Client: The site on this target, a BTB domain-containing protein from Agaricus bisporus, mixes aromatic and aliphatic side chains with acidic ones and stretches of loop. How does a binder cover the greasy parts without burying charges or backbone groups that need a partner?

The target sequence is: MFASPSEEGKDPDGMHDDQPISLPGVTIREFEALMDYLYLPPHARSRYNDIQQNMDFYRDLLSISHRFLFDDIFQYALQQLESIRGQVPVETRLLIGDAYGLKDWLSSAYESLLDRQKAITTDECKAMGFERVVAFLRAREFRYRERLQIAEENLERTREGHFSSDPSRSERTPSSNQTLLKMFLL

The starting design, a 63-residue minibinder, is: MEIYLKSSDDWTKERLEKLIKELEKAVEKLKKRIKETGDEELKKQLKGIQKMLKFFKKQLKKA

Consultant: That depends on which side chain meets which patch. The structures and outcomes here are all computed, so they express a model's reading of the interface and no experimental measurement. The binder has an N-terminal loop and two helices. Initially the loop pairs with the target's backbone at I21 and L23. Helix 1 runs from target L38 and Y39 to the L69–I73 stretch, and helix 2 meets target I21, M35 and F68, among others. Each variant is compared with the baseline, meaning the best design so far.

Client: What does E22Q do, in helix 1?

Consultant: It is predicted to bind worse. The binder's E22 lies against target F70, D72 and I73 and hydrogen bonds to the backbone of D71 and D72. An amide might be expected to keep those bonds while removing the repulsion from D72, but the variant has no reliable placement on the target, so contacts cannot explain the decline.

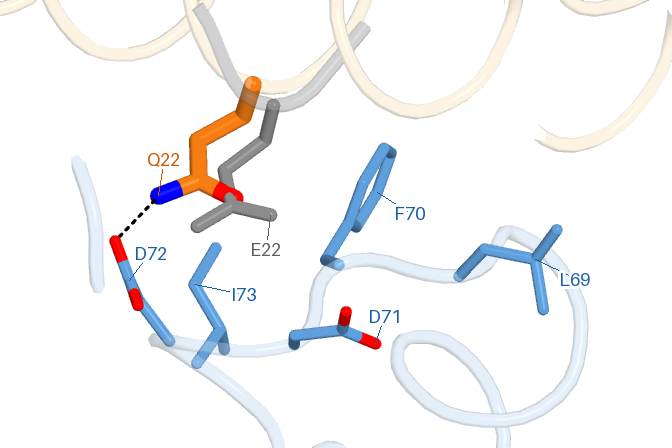
E22Q near target F70, D71, D72 and I73, with the old side chain gray, the new one orange and target residues blue. Here and below, any dashes link polar atoms that lie close in one sampled model; the discussion ignores those that don't recur across predictions.

Client: And E22L/A26E, both on that helix?

Consultant: The pair is predicted to bind far worse, and its position on the target is uncertain. Leucine cannot form the glutamate's hydrogen bonds, while A26E puts a larger, charged group where the binder's alanine rests on target F70. Either could hurt, and this variant does not separate them.

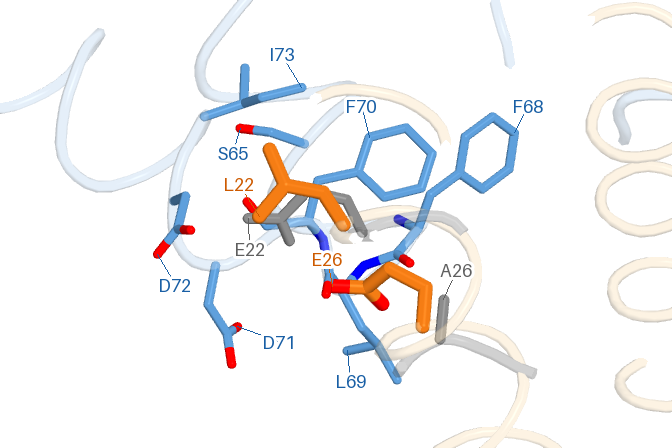
E22L/A26E laid onto the earlier design's pose, with target F68, L69, F70, D71 and D72.

Client: What about E22L/L30Y?

Consultant: Predicted binding is about the same. The binder settles differently, with L22 trading the backbone hydrogen bonds for nonpolar contact with target L38, F70 and I73. Its Y30 keeps the leucine's contact with target L69 and adds a hydrogen bond to the backbone of R67. Gains and losses may cancel. Since leucine at 22 is tolerated here, A26E looks suspect in the previous pair, although Y30 could be compensating. The baseline stays.

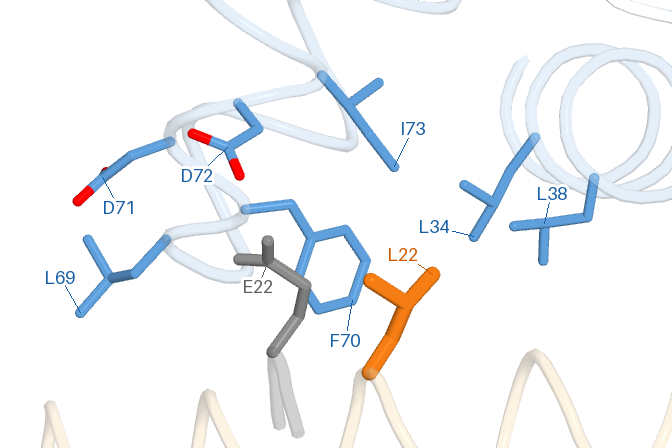
E22L with target L38, F70, D72 and I73.

Client: How does E22A fare?

Consultant: It is predicted to bind worse. A methyl group can neither cover target F70 and I73 as the glutamate does nor hydrogen bond to the nearby backbone. That is a plausible cause, but the model offers no dependable arrangement to check it against.

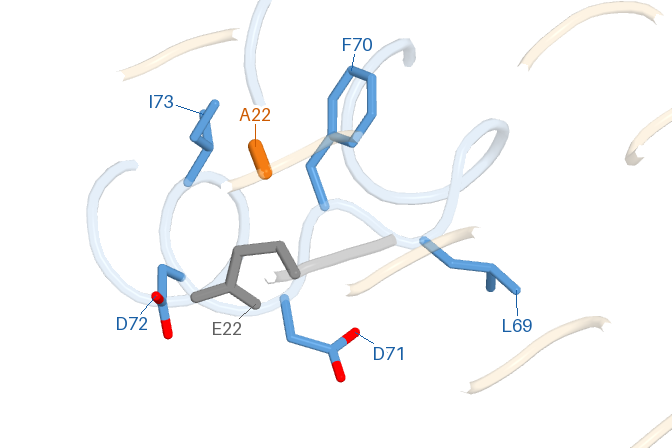
E22A beside target F70, D71, D72 and I73.

Client: What happens with S8M/L23A, in the loop and helix 1?

Consultant: This variant is predicted to bind better and becomes the baseline. Binder position 8 only grazes target Y39, as serine or methionine, and A23 makes less contact with target F70 than the leucine does. The larger changes come as the binder repositions. Its W11 reaches target P41 and P42 and its T12 meets Y39, while its M1 gives up the backbone pairing with target L23 and the contacts with T27 and I28. A smaller residue at 23 may let the helix seat differently, but neither edit can be credited alone.

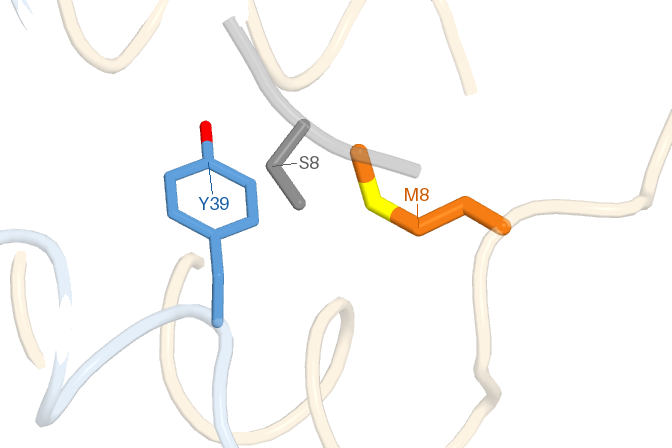
S8M near target Y39, with the old binder laid onto the new pose.

Client: And R15L, in helix 1?

Consultant: The prediction is that it binds far worse. In the baseline, the binder's R15 lies along target Y37 and hydrogen bonds to both its side chain and its backbone. Leucine would remove a repulsion from target R45, but its side chain cannot donate hydrogen bonds. No trustworthy complex emerges, and I infer that those bonds matter more than the unfavorable charge.

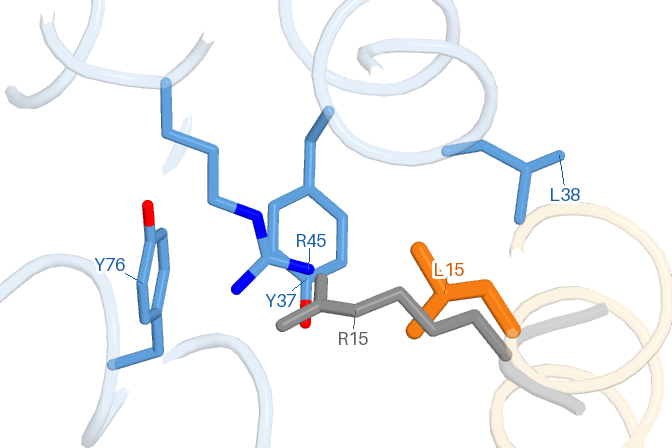
R15L with target Y37, L38 and R45.

Client: What about R15H/E22F?

Consultant: That is also predicted to bind far worse, with no clear docking arrangement. Histidine can hydrogen bond, but it lacks arginine's reach toward target Y37. Phenylalanine brings a bulky ring to where the glutamate bonds to the backbone of target D71 and D72. Both polar attachments change together, so the blame cannot be divided.

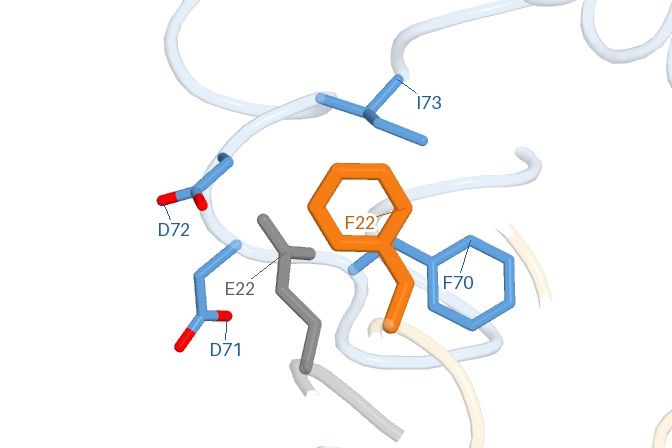
E22F beside target F70, D71, D72 and I73.

Client: What does E22Q do on the present baseline?

Consultant: Here it is predicted to bind about as well, and it is not carried forward. The binder's Q22 keeps the contacts with target F70 and D72 and the hydrogen bonds to the D71 and D72 backbone. Removing the like charge brings no evident gain. The contrast with the starting design suggests that tolerance for this edit depends on how the rest of the binder sits.

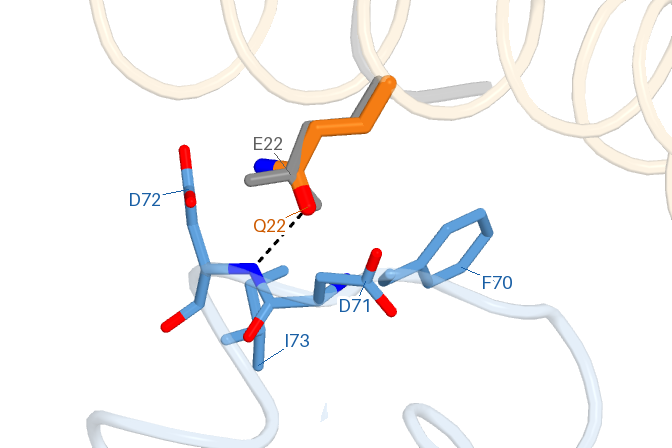
E22Q with target F70, D71 and D72.

Client: How about K58R, in helix 2?

Consultant: Predicted binding is essentially unchanged, so the baseline stands. The lysine only brushes target D17, and after some movement of the binder the arginine brushes target D11 instead. One positive side chain replaces another at what appears to be the edge of the interface.

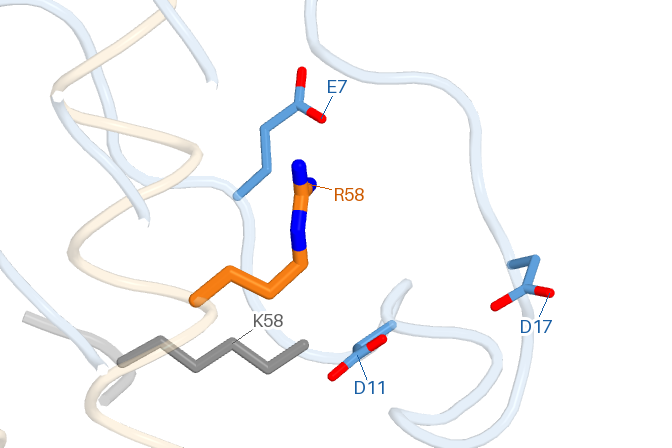
K58R with target E7, D11 and D17.

Client: And W11R/F55N, one in each helix?

Consultant: Together they are predicted to bind worse. The binder's W11 spreads over target L40, P41 and P42, whereas arginine keeps only P41. Its F55 contacts target I21 and M35, whereas asparagine finds no lasting partner. The binder also moves, gaining some contacts but losing those of its L19 with target I73 and its F56 with target L38. Replacing aromatic rings with polar groups probably leaves these nonpolar patches poorly covered, though each edit's share is unknown.

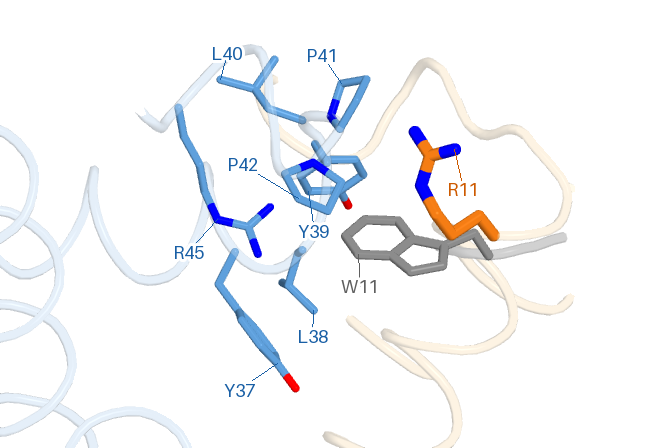
W11R with target L40, P41 and P42.

Client: What does E22S give?

Consultant: A design predicted to bind worse. Serine only skims target L69, F70 and D71, the hydrogen bonds to the target backbone disappear, and the binder's L19 loses target I73. Taken with alanine, this suggests that position 22 needs length, and that a short polar group is no substitute.

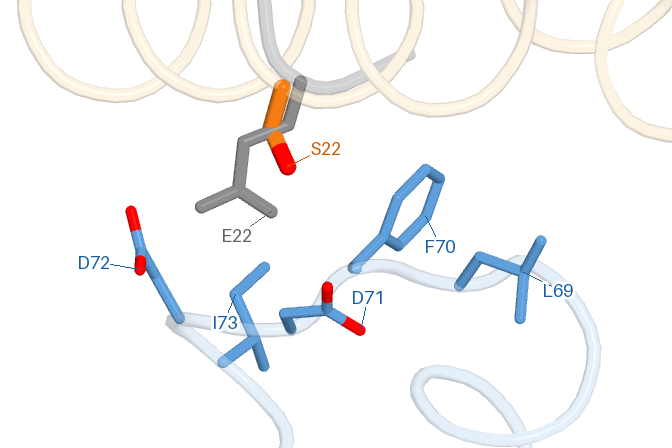
E22S near target L69, F70 and D71.

Client: What about R15M/F56H?

Consultant: This combination is predicted to bind worse. The binder's M15 lies against target Y37 and L38 but lacks the arginine's hydrogen bonds. Its H56 keeps target M35, trades L38 for Y39 and hydrogen bonds to that tyrosine, while its neighbor F55 loses M35. The result fits a need for arginine at 15, though a more polar ring at 56 may contribute.

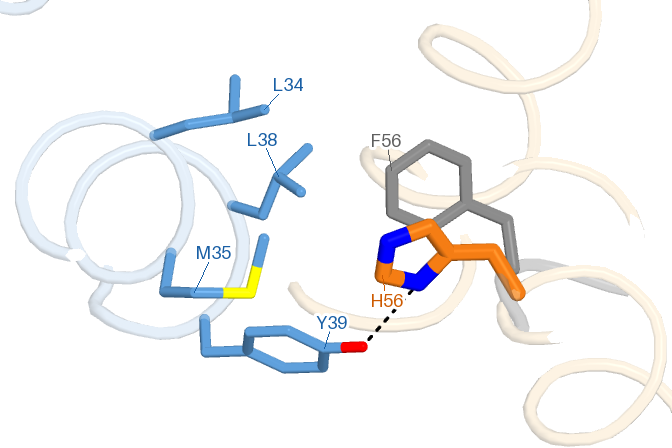
F56H with target M35, L38 and Y39.

Client: And E2V/Q45N, in the loop and helix 2?

Consultant: The pair is predicted to bind better, making it the new baseline. Binder position 2 has no persistent target contact before or after. At 45, glutamine's hydrogen bond to the backbone of target R67 gives way to asparagine lying against R67, with the F68 contact retained. As the binder adjusts, its E41 forms a salt bridge with target R67 and its I49 reaches target F70. The shorter side chain may let helix 2 fit more closely, but Q45N is not seen without E2V.

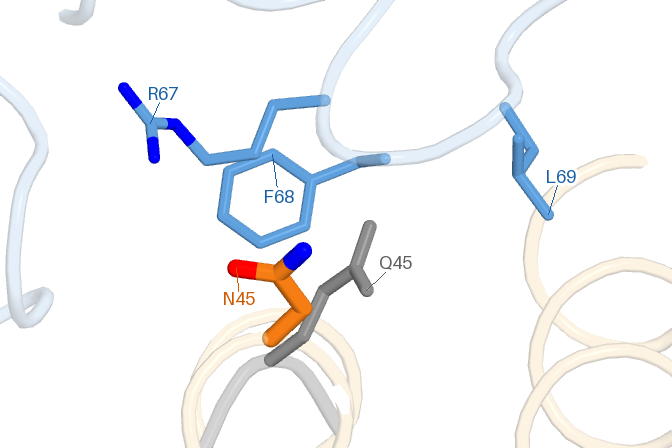
Q45N with target R67, F68 and L69.

Client: How does E22Q behave with those edits in place?

Consultant: It is predicted to bind much like the baseline, which stays. The binder's Q22 keeps the contacts with target F70 and D72 and hydrogen bonds to the backbone of both D71 and D72, where the glutamate now bonds only to D72. In this setting the negative charge seems neither necessary nor very costly.

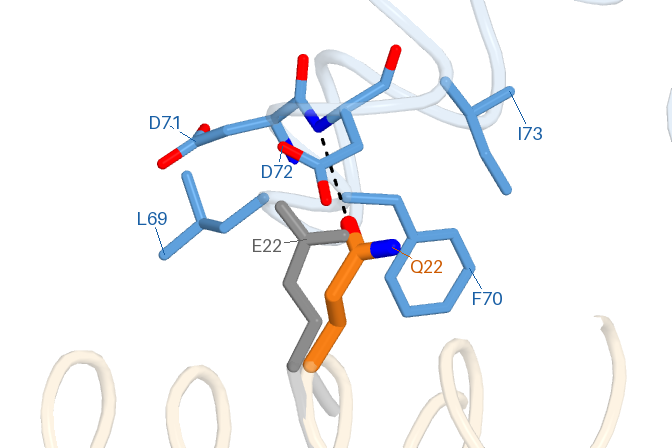
E22Q beside target F70, D71 and D72.

Client: What does D9P do, just before helix 1?

Consultant: It is predicted to bind better and is carried forward. The aspartate has no regular target contact, whereas proline rests against target Y39. Nearby, the binder's W11 gains hydrogen bonds to the backbone of target Y39 and L40, and its T12 gains contact with target L38. Farther along, its K29 loses a salt bridge with target D71 and its L30 leaves target L69. Proline suits an aromatic neighbor and restricts the backbone, so it may both cover the tyrosine and steady the start of the helix.

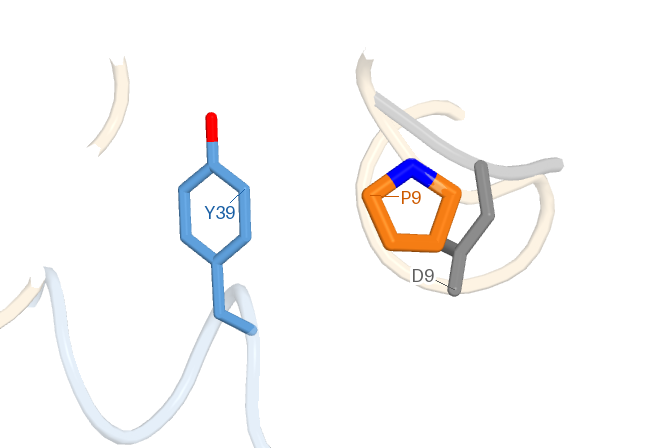
D9P with target Y39, the old binder laid onto the new pose.

Client: And L30F/I49V?

Consultant: No real change in binding is predicted, so neither is kept. In helix 1, F30 reaches target F68 and L69, where the leucine has no stable contact. In helix 2, the smaller V49 keeps target F70 but loses F68. One residue may simply take over the other's coverage of F68.

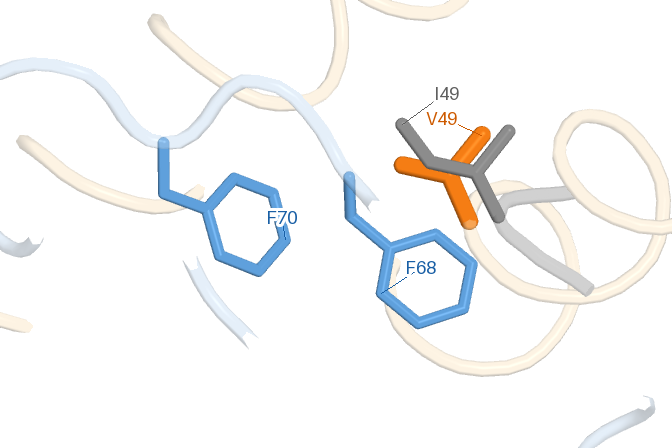
I49V with target F68 and F70.

Client: What about I3V/Y4R, in the N-terminal loop?

Consultant: Predicted binding stays about level, and the baseline holds. Binder position 3 has no consistent target contact either way. The binder's Y4 lies against target M35 and Y39, and arginine gives up both contacts. Its K51 also exchanges contact with target L23 and P24 for a hydrogen bond to the S22 backbone. This end of the loop appears to contribute little.

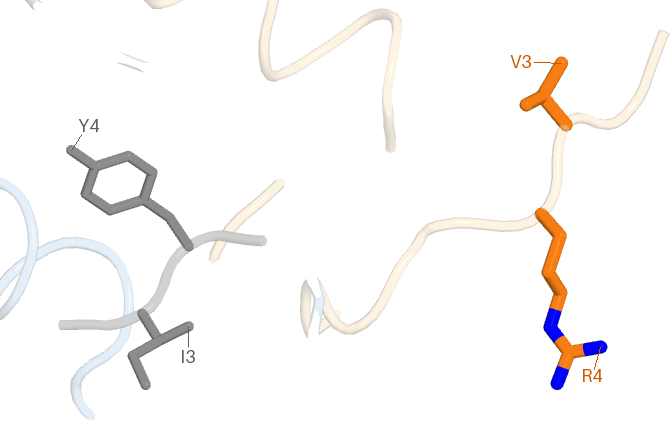
Y4R and I3V, with the old binder laid onto the new pose and no target residue close enough to be drawn.

Client: How does V2A/K18F fare?

Consultant: It is predicted to bind worse. Binder position 2 stays marginal, grazing target D36 as valine and target M1 as alanine. In helix 1, K18 forms a salt bridge with target D72, and phenylalanine lies against that acid with no charge to offer. The binder's L19 also loses target L34. The missing salt bridge is a tempting explanation, but it also disappears in both preceding variants without a decline. Placing a nonpolar ring against the carboxylate may be the added cost, although V2A cannot be excluded.

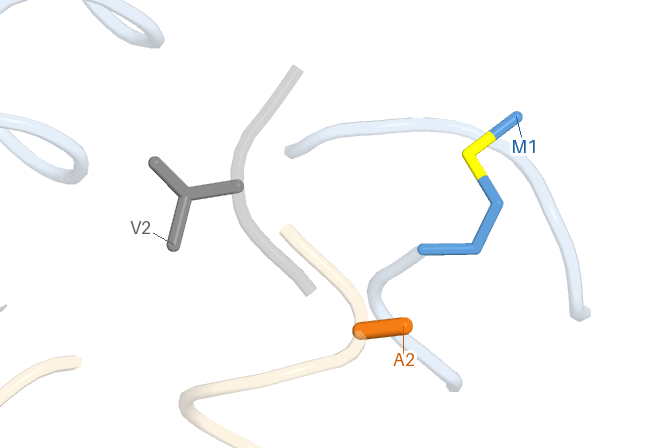
V2A near target M1, with the old binder laid onto the new pose.

Client: Which design comes out best overall?

Consultant: The one carrying E2V/S8M/D9P/L23A/Q45N. It is predicted to bind far better than the start, and the model is confident of its interface.

Its sequence is: MVIYLKSMPDWTKERLEKLIKEAEKAVEKLKKRIKETGDEELKKNLKGIQKMLKFFKKQLKKA

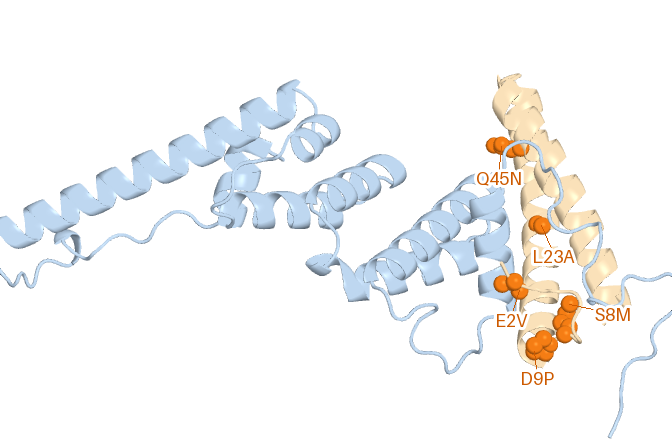
The whole final complex, with the target pale blue, the binder pale orange and the side chains that differ from the start as orange spheres.

Client: So what does this target want from a binder?

Consultant: Around target Y37–P42, the predictions favor arginine at binder position 15, which in the final model hydrogen bonds to the backbone of Y37, L38 and L40. They also favor proline at 9 against Y39 and, less certainly, tryptophan at 11 over L40, P41 and P42.

The nonpolar middle of the site, including target F31, L34, M35, L38, F68 and F70, is covered by the binder's L19, I49, M52, F55 and F56. Alanine at 23 and asparagine at 45 accompany predicted gains, though each comes with a second edit. Near target D72, the predictions favor a long side chain at 22, usually glutamate or, once the binder is reseated, glutamine, with lysine at 18. Binder positions 3, 4 and 58 seem permissive.

The predictions argue against replacing R15 or shortening residue 22. On the weaker evidence of paired edits, they also disfavor polar replacements for the aromatics at 11, 55 and 56, an acid at 26, and a nonpolar ring at 18 facing target D72.